# A nanobody on the surface of methylglyoxal synthase

The surface this nanobody covered on bacterial methylglyoxal synthase was a largely nonpolar patch. It was formed by the ends of two helices, the loops beside them and the start of the first strand, with glutamines and exposed backbone groups among the hydrocarbon side chains. Nothing was measured at the bench: the structures were computed, and each outcome was judged from how a model rated the interface.

Target sequence: MIALIAHDKKKLDLALFVQKHADFFRLVPCVATYSTGQILRDKVGIQVEQVAHGPDGGDLIIGGRIAMGQVQAVIFFRDPLTAQPHEPDVSALLRVCDVHNIPLATNLGTAEAIVDWMKEQLGQE

Starting nanobody: QVQLVESGGGVVQTGDSLMLSCTVSGHISDIYAMGWFRQTPRKQREFVAAILRPGDHEIYGNSVKGRFTVSRDNAKNMVYLRMNSLKPEDTAVYFCAVMPEYKLGVKDPDDWDYWGQGTQVTVSS

The two are predicted to dock like this:
């Protein structure tokens, strides 16, 4: 599955990115933190599994799925200018991506590159 | 206990059409992708076609695009390959395969978990 996560101020940016690539995101199973998933379902209309909110342990749940080999890539639009009360959970998620060699995008530029690469692996143009 | 059984192979002439079918039986549910690979002696398995559960999205290898059609019957767990305008270069053993869960490399045989025994297709000049 592909994990889709955004901090509050980045949720619109993530939704626009996913909408731009909606033909790809409809072909692959997606998982998101609760609020992020709700916006993606409502504004873009993709199917996405929602887990808990990030502050309620949603990032840890996604981290657990990465550790189980269930996640192929993570797109996580972080807000670097706002302190997050669950920052240890965010750091743990980033670490588990490194441990399992999971492609991780934390900004739009990297997300575009990763999605283009994944489209080629899936046989899309 | 998962079994894949191909049928419909045979000897045909250049320009002919042929339909392969594959039945998936055993304890397997919610299959992400079903597909076809082919192999000639001394070569690795070549991706031919796949059909994804989301939207029945079809993917084709470059050498068969426009000539072959993949389809499936989800109720019977069957996948089909209709081969039109056959060429001698299409002569190979054709393998049915199943990908239960999404992986990055749909065209990579190493990412497919279950395989049939193969059926021979021979295209005469």
């Amino acid at each position: 599955m592909i994990a889709l996560i955004a901090h509050d101020k980045k949720k619109l940016d993530l939704a626009l990115f996913v909408q731009k690539h909606a033909d790809f995101f409809r072909l692959v199973p997606c998982v998101a933190t609760y609020s992020t998933g709700q916006i993606l379902r409502d504004k873009v209309g993709i199917q996405v599994e929602q887990v808990a909110h990030g502050p309620d342990g949603g990032d840890l749940i996604i981290g657990g799925r990465i550790a189980m080999g269930q996640v192929q890539a993570v797109i996580f639009f972080r807000d670097p200018l706002t302190a997050q009360p669950h920052e240890p959970d965010v750091s743990a998620l980033l670490r588990v991506c490194d441990v399992h060699n999971i492609p991780l995008a934390t900004n739009l530029g990297t997300a575009e590159a990763i999605v283009d690469w994944m489209k080629e692996q899936l046989g899309q143009e | 206990q998962v079994q894949l059984v191909e049928s419909g192979g045979g000897v045909v002439q250049t320009g002919d059409s042929l339909m392969l079918s594959c039945t998936v039986s055993g304890h397997i549910s919610d299959i992400y992708a079903m597909g076809w690979f082919r192999q000639t002696p001394r070569k690795q398995r070549e991706f031919v076609a796949a059909i994804l559960r989301p939207g029945d999205h079809e993917i084709y290898g470059n050498s068969v695009k426009g000539r072959f059609t993949v389809s499936r019957d989800n109720a019977k767990n069957m996948v089909y390959l209709r081969m039109n305008s056959l060429k001698p270069e299409d002569t190979a053993v054709y393998f049915c395969a199943v990908m239960p869960e999404y992986k990055l490399g749909v065209k990579d045989p190493d990412d497919w978990d279950y395989w049939g025994q193969g059926t021979q297709v021979t295209v005469s000049s």

Numbering runs sequentially along each chain and follows no antibody scheme. At the start, the binder's Tyr32 in CDR1, the first binding loop, hydrogen-bonded to the backbone of target Leu27. In CDR2, Pro54 and His57 rested on that leucine, and Ile59 met target Leu122. CDR3 contributed Tyr102, Leu104 and Val106. Every swap below is in the binder, and each variant was compared with the baseline, the best design up to that point.

## Tyr102Leu/Leu104Lys/Val106Leu

Predicted binding was weaker with these three CDR3 swaps, and the starting design remained the baseline. Tyr102 had lain against target Ile2, Val28, Pro29 and Gln72, Leu104 against Gln72, Trp117 and Met118, and Val106 against Leu122. The variant could not be placed reliably. Losing a broad ring and bringing a charge to nonpolar surface were both plausible costs, but their effects could not be separated.

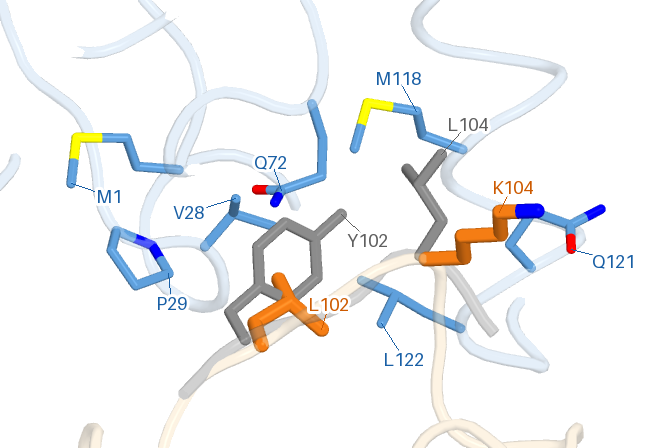
Tyr102Leu and Leu104Lys near target Val28, Pro29, Gln72 and Met118, with old side chains in gray, new ones in orange and target residues in blue. The close-ups each come from a single predicted structure, whose polar contacts are dashed; only those that persist from model to model count as bonds in the text.

## Pro54Arg/Tyr102Phe/Gly105Pro

The modelled interaction got much stronger, and this variant became the baseline. In CDR2, Pro54 had touched only target Leu27, whereas arginine stretched along Leu27, Val28 and Pro29 and hydrogen-bonded to the Val28 backbone. Its long hydrocarbon stem and polar tip seemed suited to that mixed surface.

In CDR3, Phe102 kept all of the tyrosine's partners without the hydroxyl. Pro105 settled against target Gln121, which glycine had only grazed, and may have stiffened the loop. The gain belonged to the three swaps together, and came although Leu104 lost its packing on target Gln72 and Val106 its packing on Leu122.

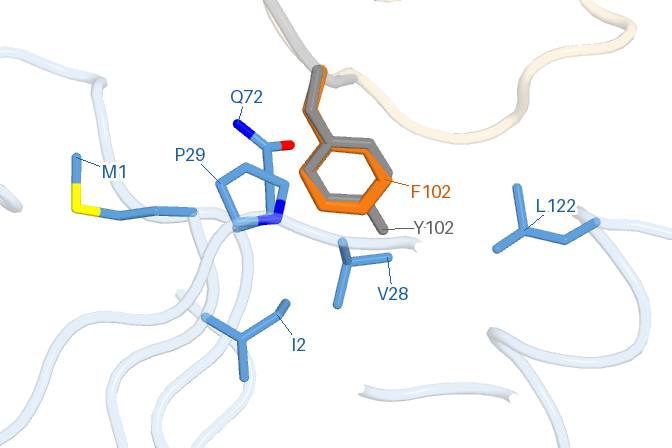
Tyr102Phe beside target Ile2, Val28, Pro29 and Gln72.

## His57Lys/Asp111Asn

This pair came out ahead in the prediction and was carried forward. Lys57 in CDR2 stayed on target Leu27 but gave up a hydrogen bond that histidine had made to the Leu122 backbone. Position 111 in CDR3 had no lasting target contact with either residue.

Elsewhere, binder Tyr32 gained target Pro29, Ile59 gained Gly123, and the Leu104 backbone bonded to Gln72 while its side chain left Trp117. The benefit may have come from this resettling or from the more positive overall charge, with neither swap isolated.

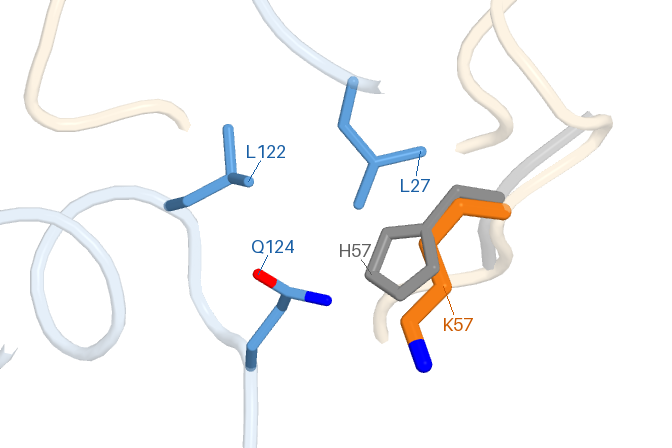
His57Lys near target Leu27, Leu122 and Gln124.

## Gly55Thr

The calculation disfavored this CDR2 swap, so glycine was kept. It had made no steady contact, while threonine reached target Leu27, as did binder Leu52. However, the neighboring Arg54 lost its packing along Leu27, Val28 and Pro29. Glycine allows backbone angles that a branched residue resists, so threonine probably reshaped the loop and traded broad coverage for a narrower grip.

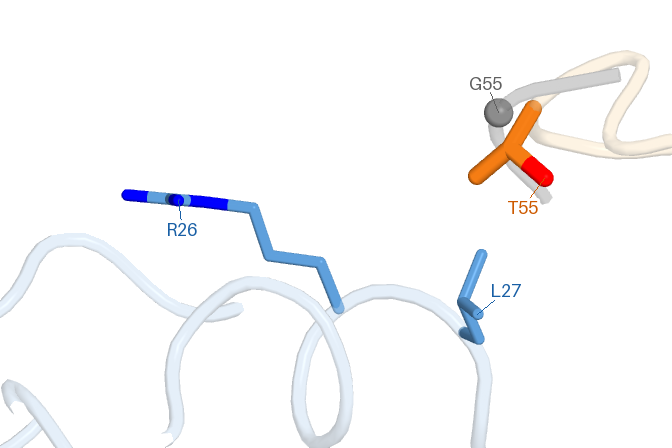
Gly55Thr next to target Arg26 and Leu27.

## Val106Leu

Predicted binding was stronger, and Leu106 joined the baseline. By this stage, valine at this CDR3 position formed a backbone-to-backbone hydrogen bond with target Gln121 and again touched Leu122. Leucine did the same, so the contacts alone did not explain the gain; its longer side chain may have fitted Leu122 more snugly. The same swap had been part of the first, disfavored variant, a reminder that a combination says little about each member.

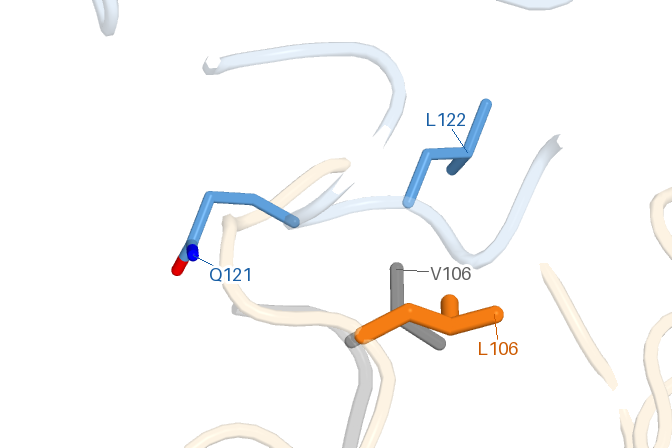
Val106Leu beside target Gln121 and Leu122.

## Ile59Glu

The modelled interaction got weaker, and the baseline stood. Both side chains at this CDR2 position lay on target Gly123. A glycine offers mainly backbone, so the carboxylate probably lost some surrounding water without finding a positive partner in return.

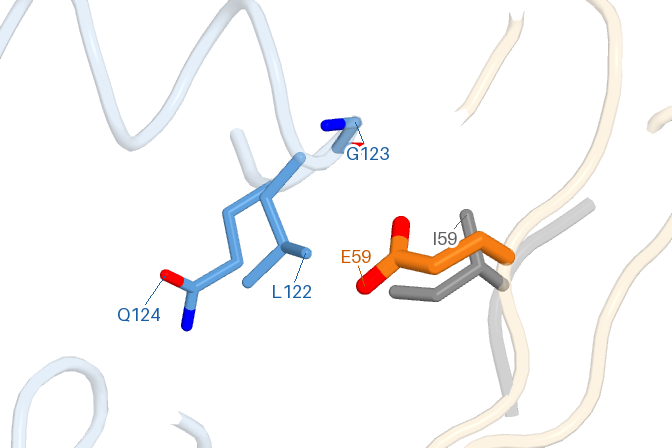
Ile59Glu near target Leu122, Gly123 and Gln124.

## Leu52Asp/Arg54Gln/Ile59Thr

This CDR2 variant came out far behind in the prediction and was dropped. In the baseline, Leu52 covered target Leu122, Arg54 spanned Leu27 to Pro29, and Ile59 sat on Gly123. No dependable pose emerged after the swaps. Together they removed much of the loop's nonpolar surface and put an acid where a leucine had faced another leucine, a likely mismatch.

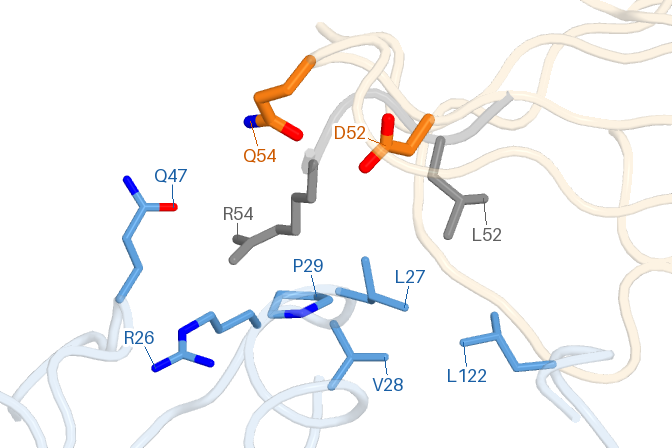
Arg54Gln and Leu52Asp, laid onto the earlier design's pose, near target Leu27, Val28, Pro29 and Leu122.

## Tyr32Phe

Predicted binding was essentially unchanged, and the baseline kept its CDR1 tyrosine. Phenylalanine lost the hydrogen bond to the backbone of target Leu27, but stayed on Pro29 and added Val28 and Leu122. The extra nonpolar contact apparently made up for the missing bond.

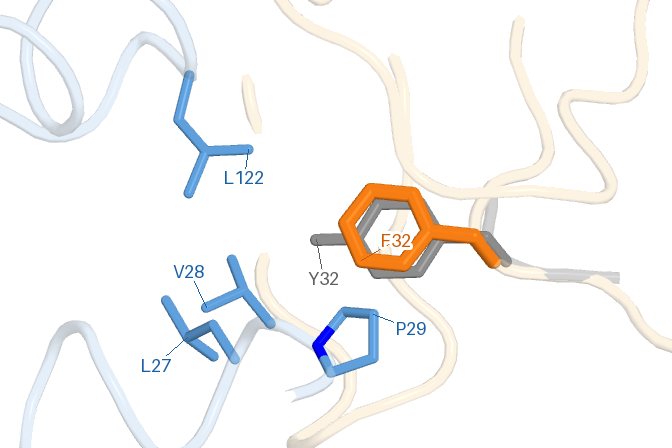
Tyr32Phe among target Leu27, Val28, Pro29 and Leu122.

## Lys57Trp/Phe102Val/Leu106Val

The calculation strongly disfavored these swaps, and none was retained. Lys57 had lain on target Leu27, Phe102 across Ile2, Val28, Pro29 and Gln72, and Leu106 on Leu122. The model found no convincing arrangement for the variant. Valine was probably too small to replace the ring at 102, although the bulky tryptophan in CDR2 and the reversal of an earlier gain at 106 could also have contributed.

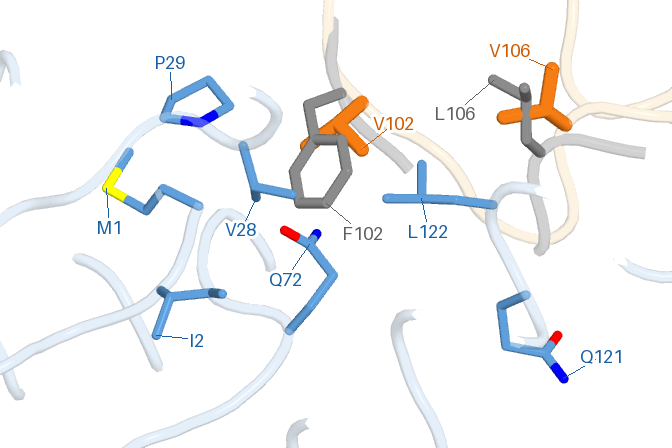
Phe102Val and Leu106Val with target Ile2, Val28, Pro29, Gln72 and Leu122.

## Met99Lys/Lys103Arg/Pro105Gly

Predicted binding was much weaker with this CDR3 set, leaving the baseline in place. Position 99 made no steady contact before or after, and both residues at 103 only brushed target Gln72. Gly105 exchanged proline's packing on target Gln121 for a backbone hydrogen bond to it.

Binder Leu104 shifted from target Leu122 to Trp117, and Tyr32 from Pro29 to Leu122. A more flexible loop could account for such slippage, but so could a disturbance from the new charge at 99.

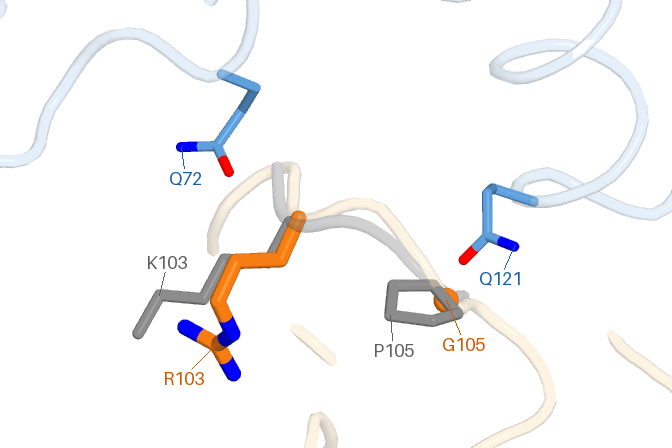
Pro105Gly and Lys103Arg near target Gln72 and Gln121.

## Leu52Met/Leu104Tyr

The modelled interaction got far weaker, and both leucines were kept. Leu52 in CDR2 had touched target Leu122. Leu104 in CDR3 had nestled among Met118, Gln121 and Leu122, with its backbone bonded to Gln72. The variant's position on the target was uncertain. A rigid tyrosine ring may have been too large for that niche, though the methionine could not be ruled out.

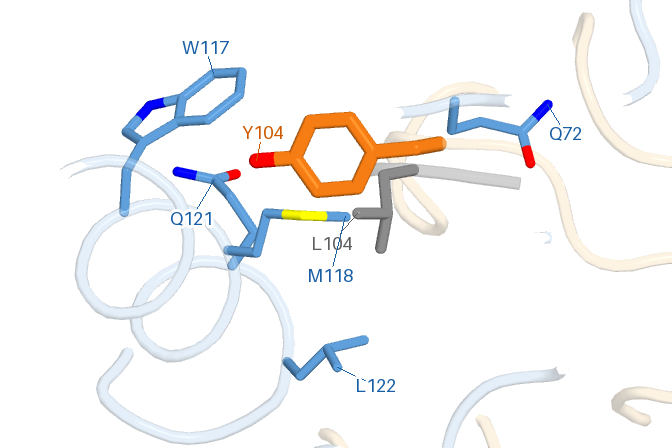
Leu104Tyr near target Gln72, Trp117, Met118, Gln121 and Leu122.

## Ile59Trp

Tryptophan came out behind in the prediction and was not adopted. It kept isoleucine's contact with target Gly123, and added both packing and a hydrogen bond to the backbone at Leu122. Yet binder Leu52 lost Leu122, and Arg54 lost Leu27 and its bond to the Val28 backbone. The large ring seemed to gain its contacts by displacing the rest of CDR2.

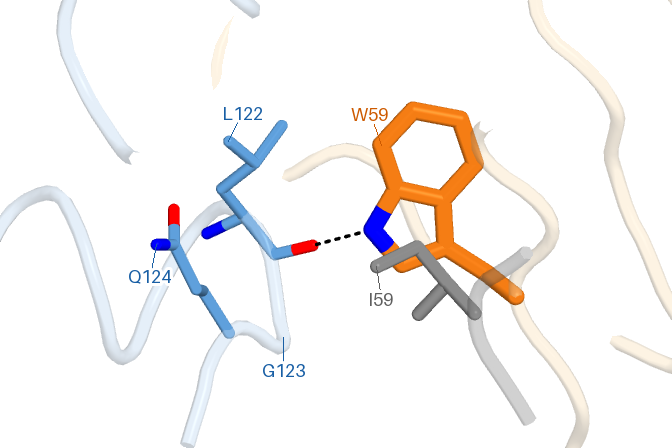
Ile59Trp beside target Leu122, Gly123 and Gln124.

## Arg54Ile/Leu106Asp

This pair was heavily disfavored by the calculation and was discarded. Arg54 had held target Leu27 to Pro29, and Leu106 had engaged Gln121 and Leu122. No trustworthy pose remained to inspect. Isoleucine lacks arginine's reach and hydrogen-bonding tip, while aspartate is a poor partner for leucine, so both sides of the patch may have suffered.

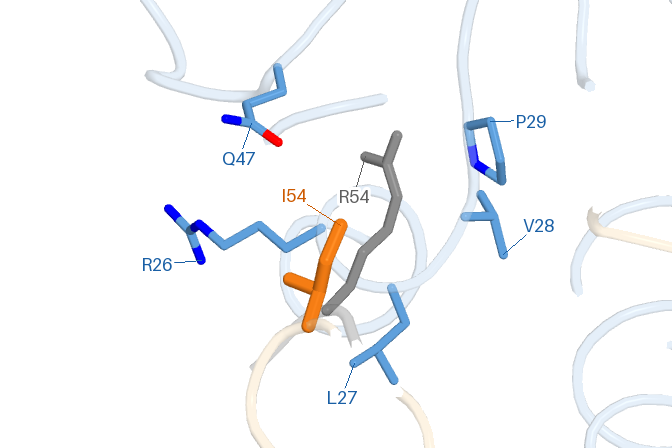
Arg54Ile near target Leu27, Val28 and Pro29.

## Tyr32Trp

Predicted binding was weaker, so tyrosine stayed in CDR1. Tryptophan preserved a hydrogen bond to the backbone of target Leu27 but moved from Pro29 to Leu122. Tyrosine and phenylalanine had both touched Pro29, which suggested that a single ring seated there mattered more than the hydrogen bond.

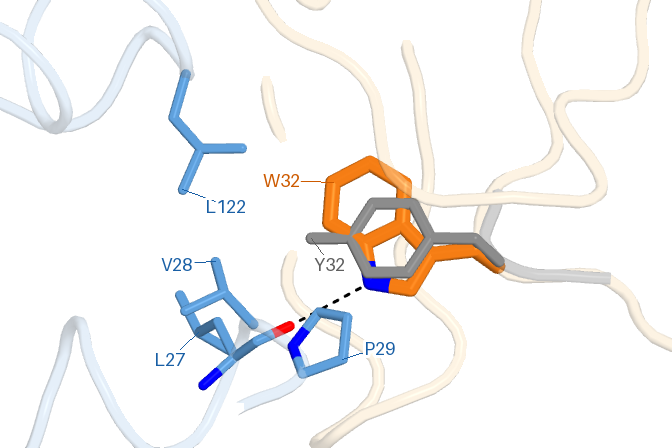
Tyr32Trp among target Leu27, Val28, Pro29 and Leu122.

## Arg54His/Ile59Tyr/Phe102Tyr

The variant fell far behind in the prediction, and the baseline was unchanged. The original residues had covered target Leu27 to Pro29, Gly123, and the area around Ile2 and Gln72; their replacements gave no reliable complex. Tyrosine at 102 had made the same contacts as phenylalanine in the starting design. The shorter residue at 54 and the bulkier one at 59 were therefore likelier causes, though this was untested.

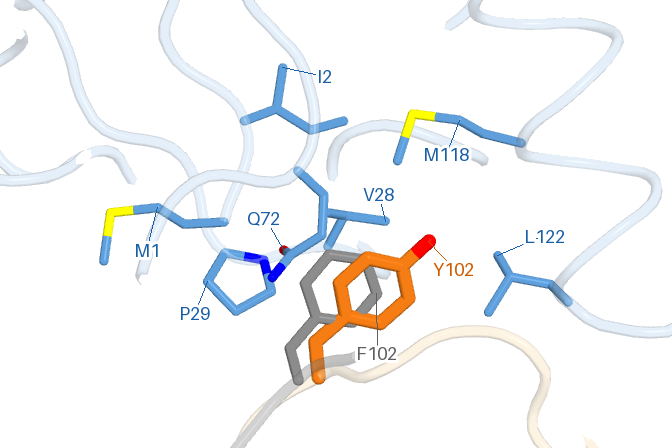
Phe102Tyr near target Ile2, Val28, Pro29 and Gln72.

## Arg54Pro/Glu101Pro

The modelled interaction got weaker, and neither proline was kept. Pro54 touched only target Leu27, giving up Val28, Pro29 and the hydrogen bond. Position 101 in CDR3 had no stable contact in either form. The lost contacts pointed to position 54, although proline at 101 might also have altered its loop.

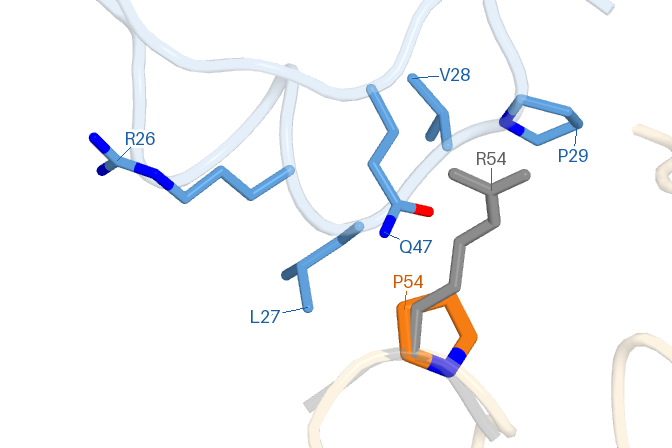
Arg54Pro beside target Leu27, Val28 and Pro29.

## Leu52Trp

Predicted binding was far weaker after this single CDR2 swap, and it was set aside. Leucine had rested on target Leu122, but with tryptophan the model could not place the binder confidently. Since both residues are hydrophobic, size and shape were the likely problem.

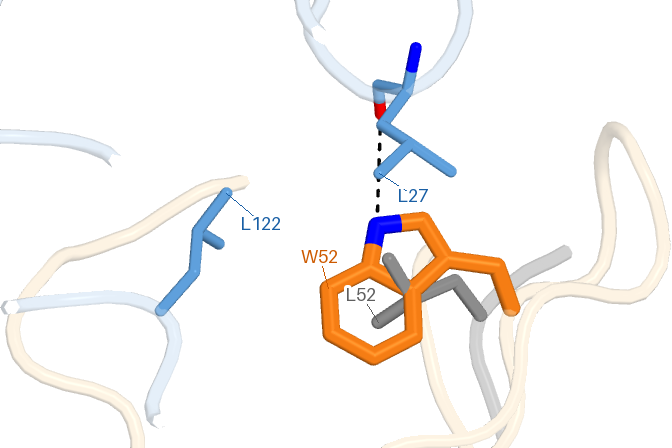
Leu52Trp near target Leu27 and Leu122.

## The resulting design

The best design carried Pro54Arg/His57Lys/Tyr102Phe/Gly105Pro/Val106Leu/Asp111Asn. It came out far ahead of the start in the prediction, with a confidently modelled interface.

Final nanobody: QVQLVESGGGVVQTGDSLMLSCTVSGHISDIYAMGWFRQTPRKQREFVAAILRRGDKEIYGNSVKGRFTVSRDNAKNMVYLRMNSLKPEDTAVYFCAVMPEFKLPLKDPDNWDYWGQGTQVTVSS

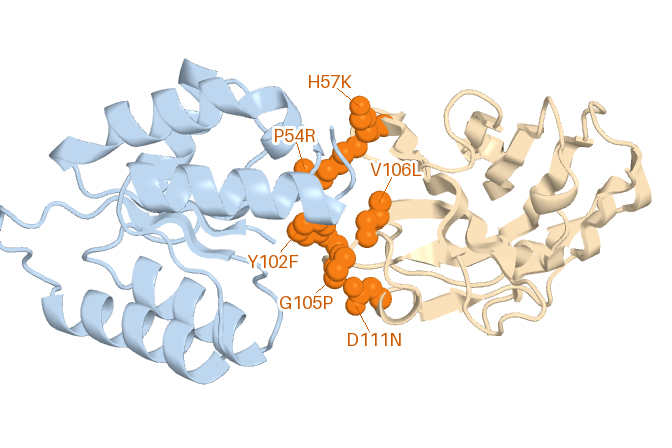
The whole final complex, with the target in pale blue, the binder in pale orange and side chains that differ from the start as orange spheres.

## What the target wants from a binder

The predictions favored close coverage of two neighboring areas. Over target Leu27, Val28 and Pro29, they preferred a single aromatic ring at binder position 32, either tyrosine or phenylalanine. The best design added Arg54 for reach and a hydrogen bond to the target backbone, Lys57 on Leu27, and Phe102 extending to Ile2 and Gln72. Those three were only ever changed alongside other residues, so their individual worth remained less certain.

Over target Met118 and Gln121 to Gly123, the calculation favored medium-sized aliphatic side chains: leucines at binder positions 52, 104 and 106, and isoleucine at 59. The backbone at 104 and 106 bonded to target Gln72 and Gln121, while Gly55 and Pro105 probably helped shape the loops.

The predictions argued against tryptophan at 32, 52 or 59, glutamate at 59 and threonine at 55. Combinations that shrank the ring at 102 or put a charge in place of one of the leucines were also disfavored. New contacts brought no predicted benefit when they came at the expense of those made by Arg54.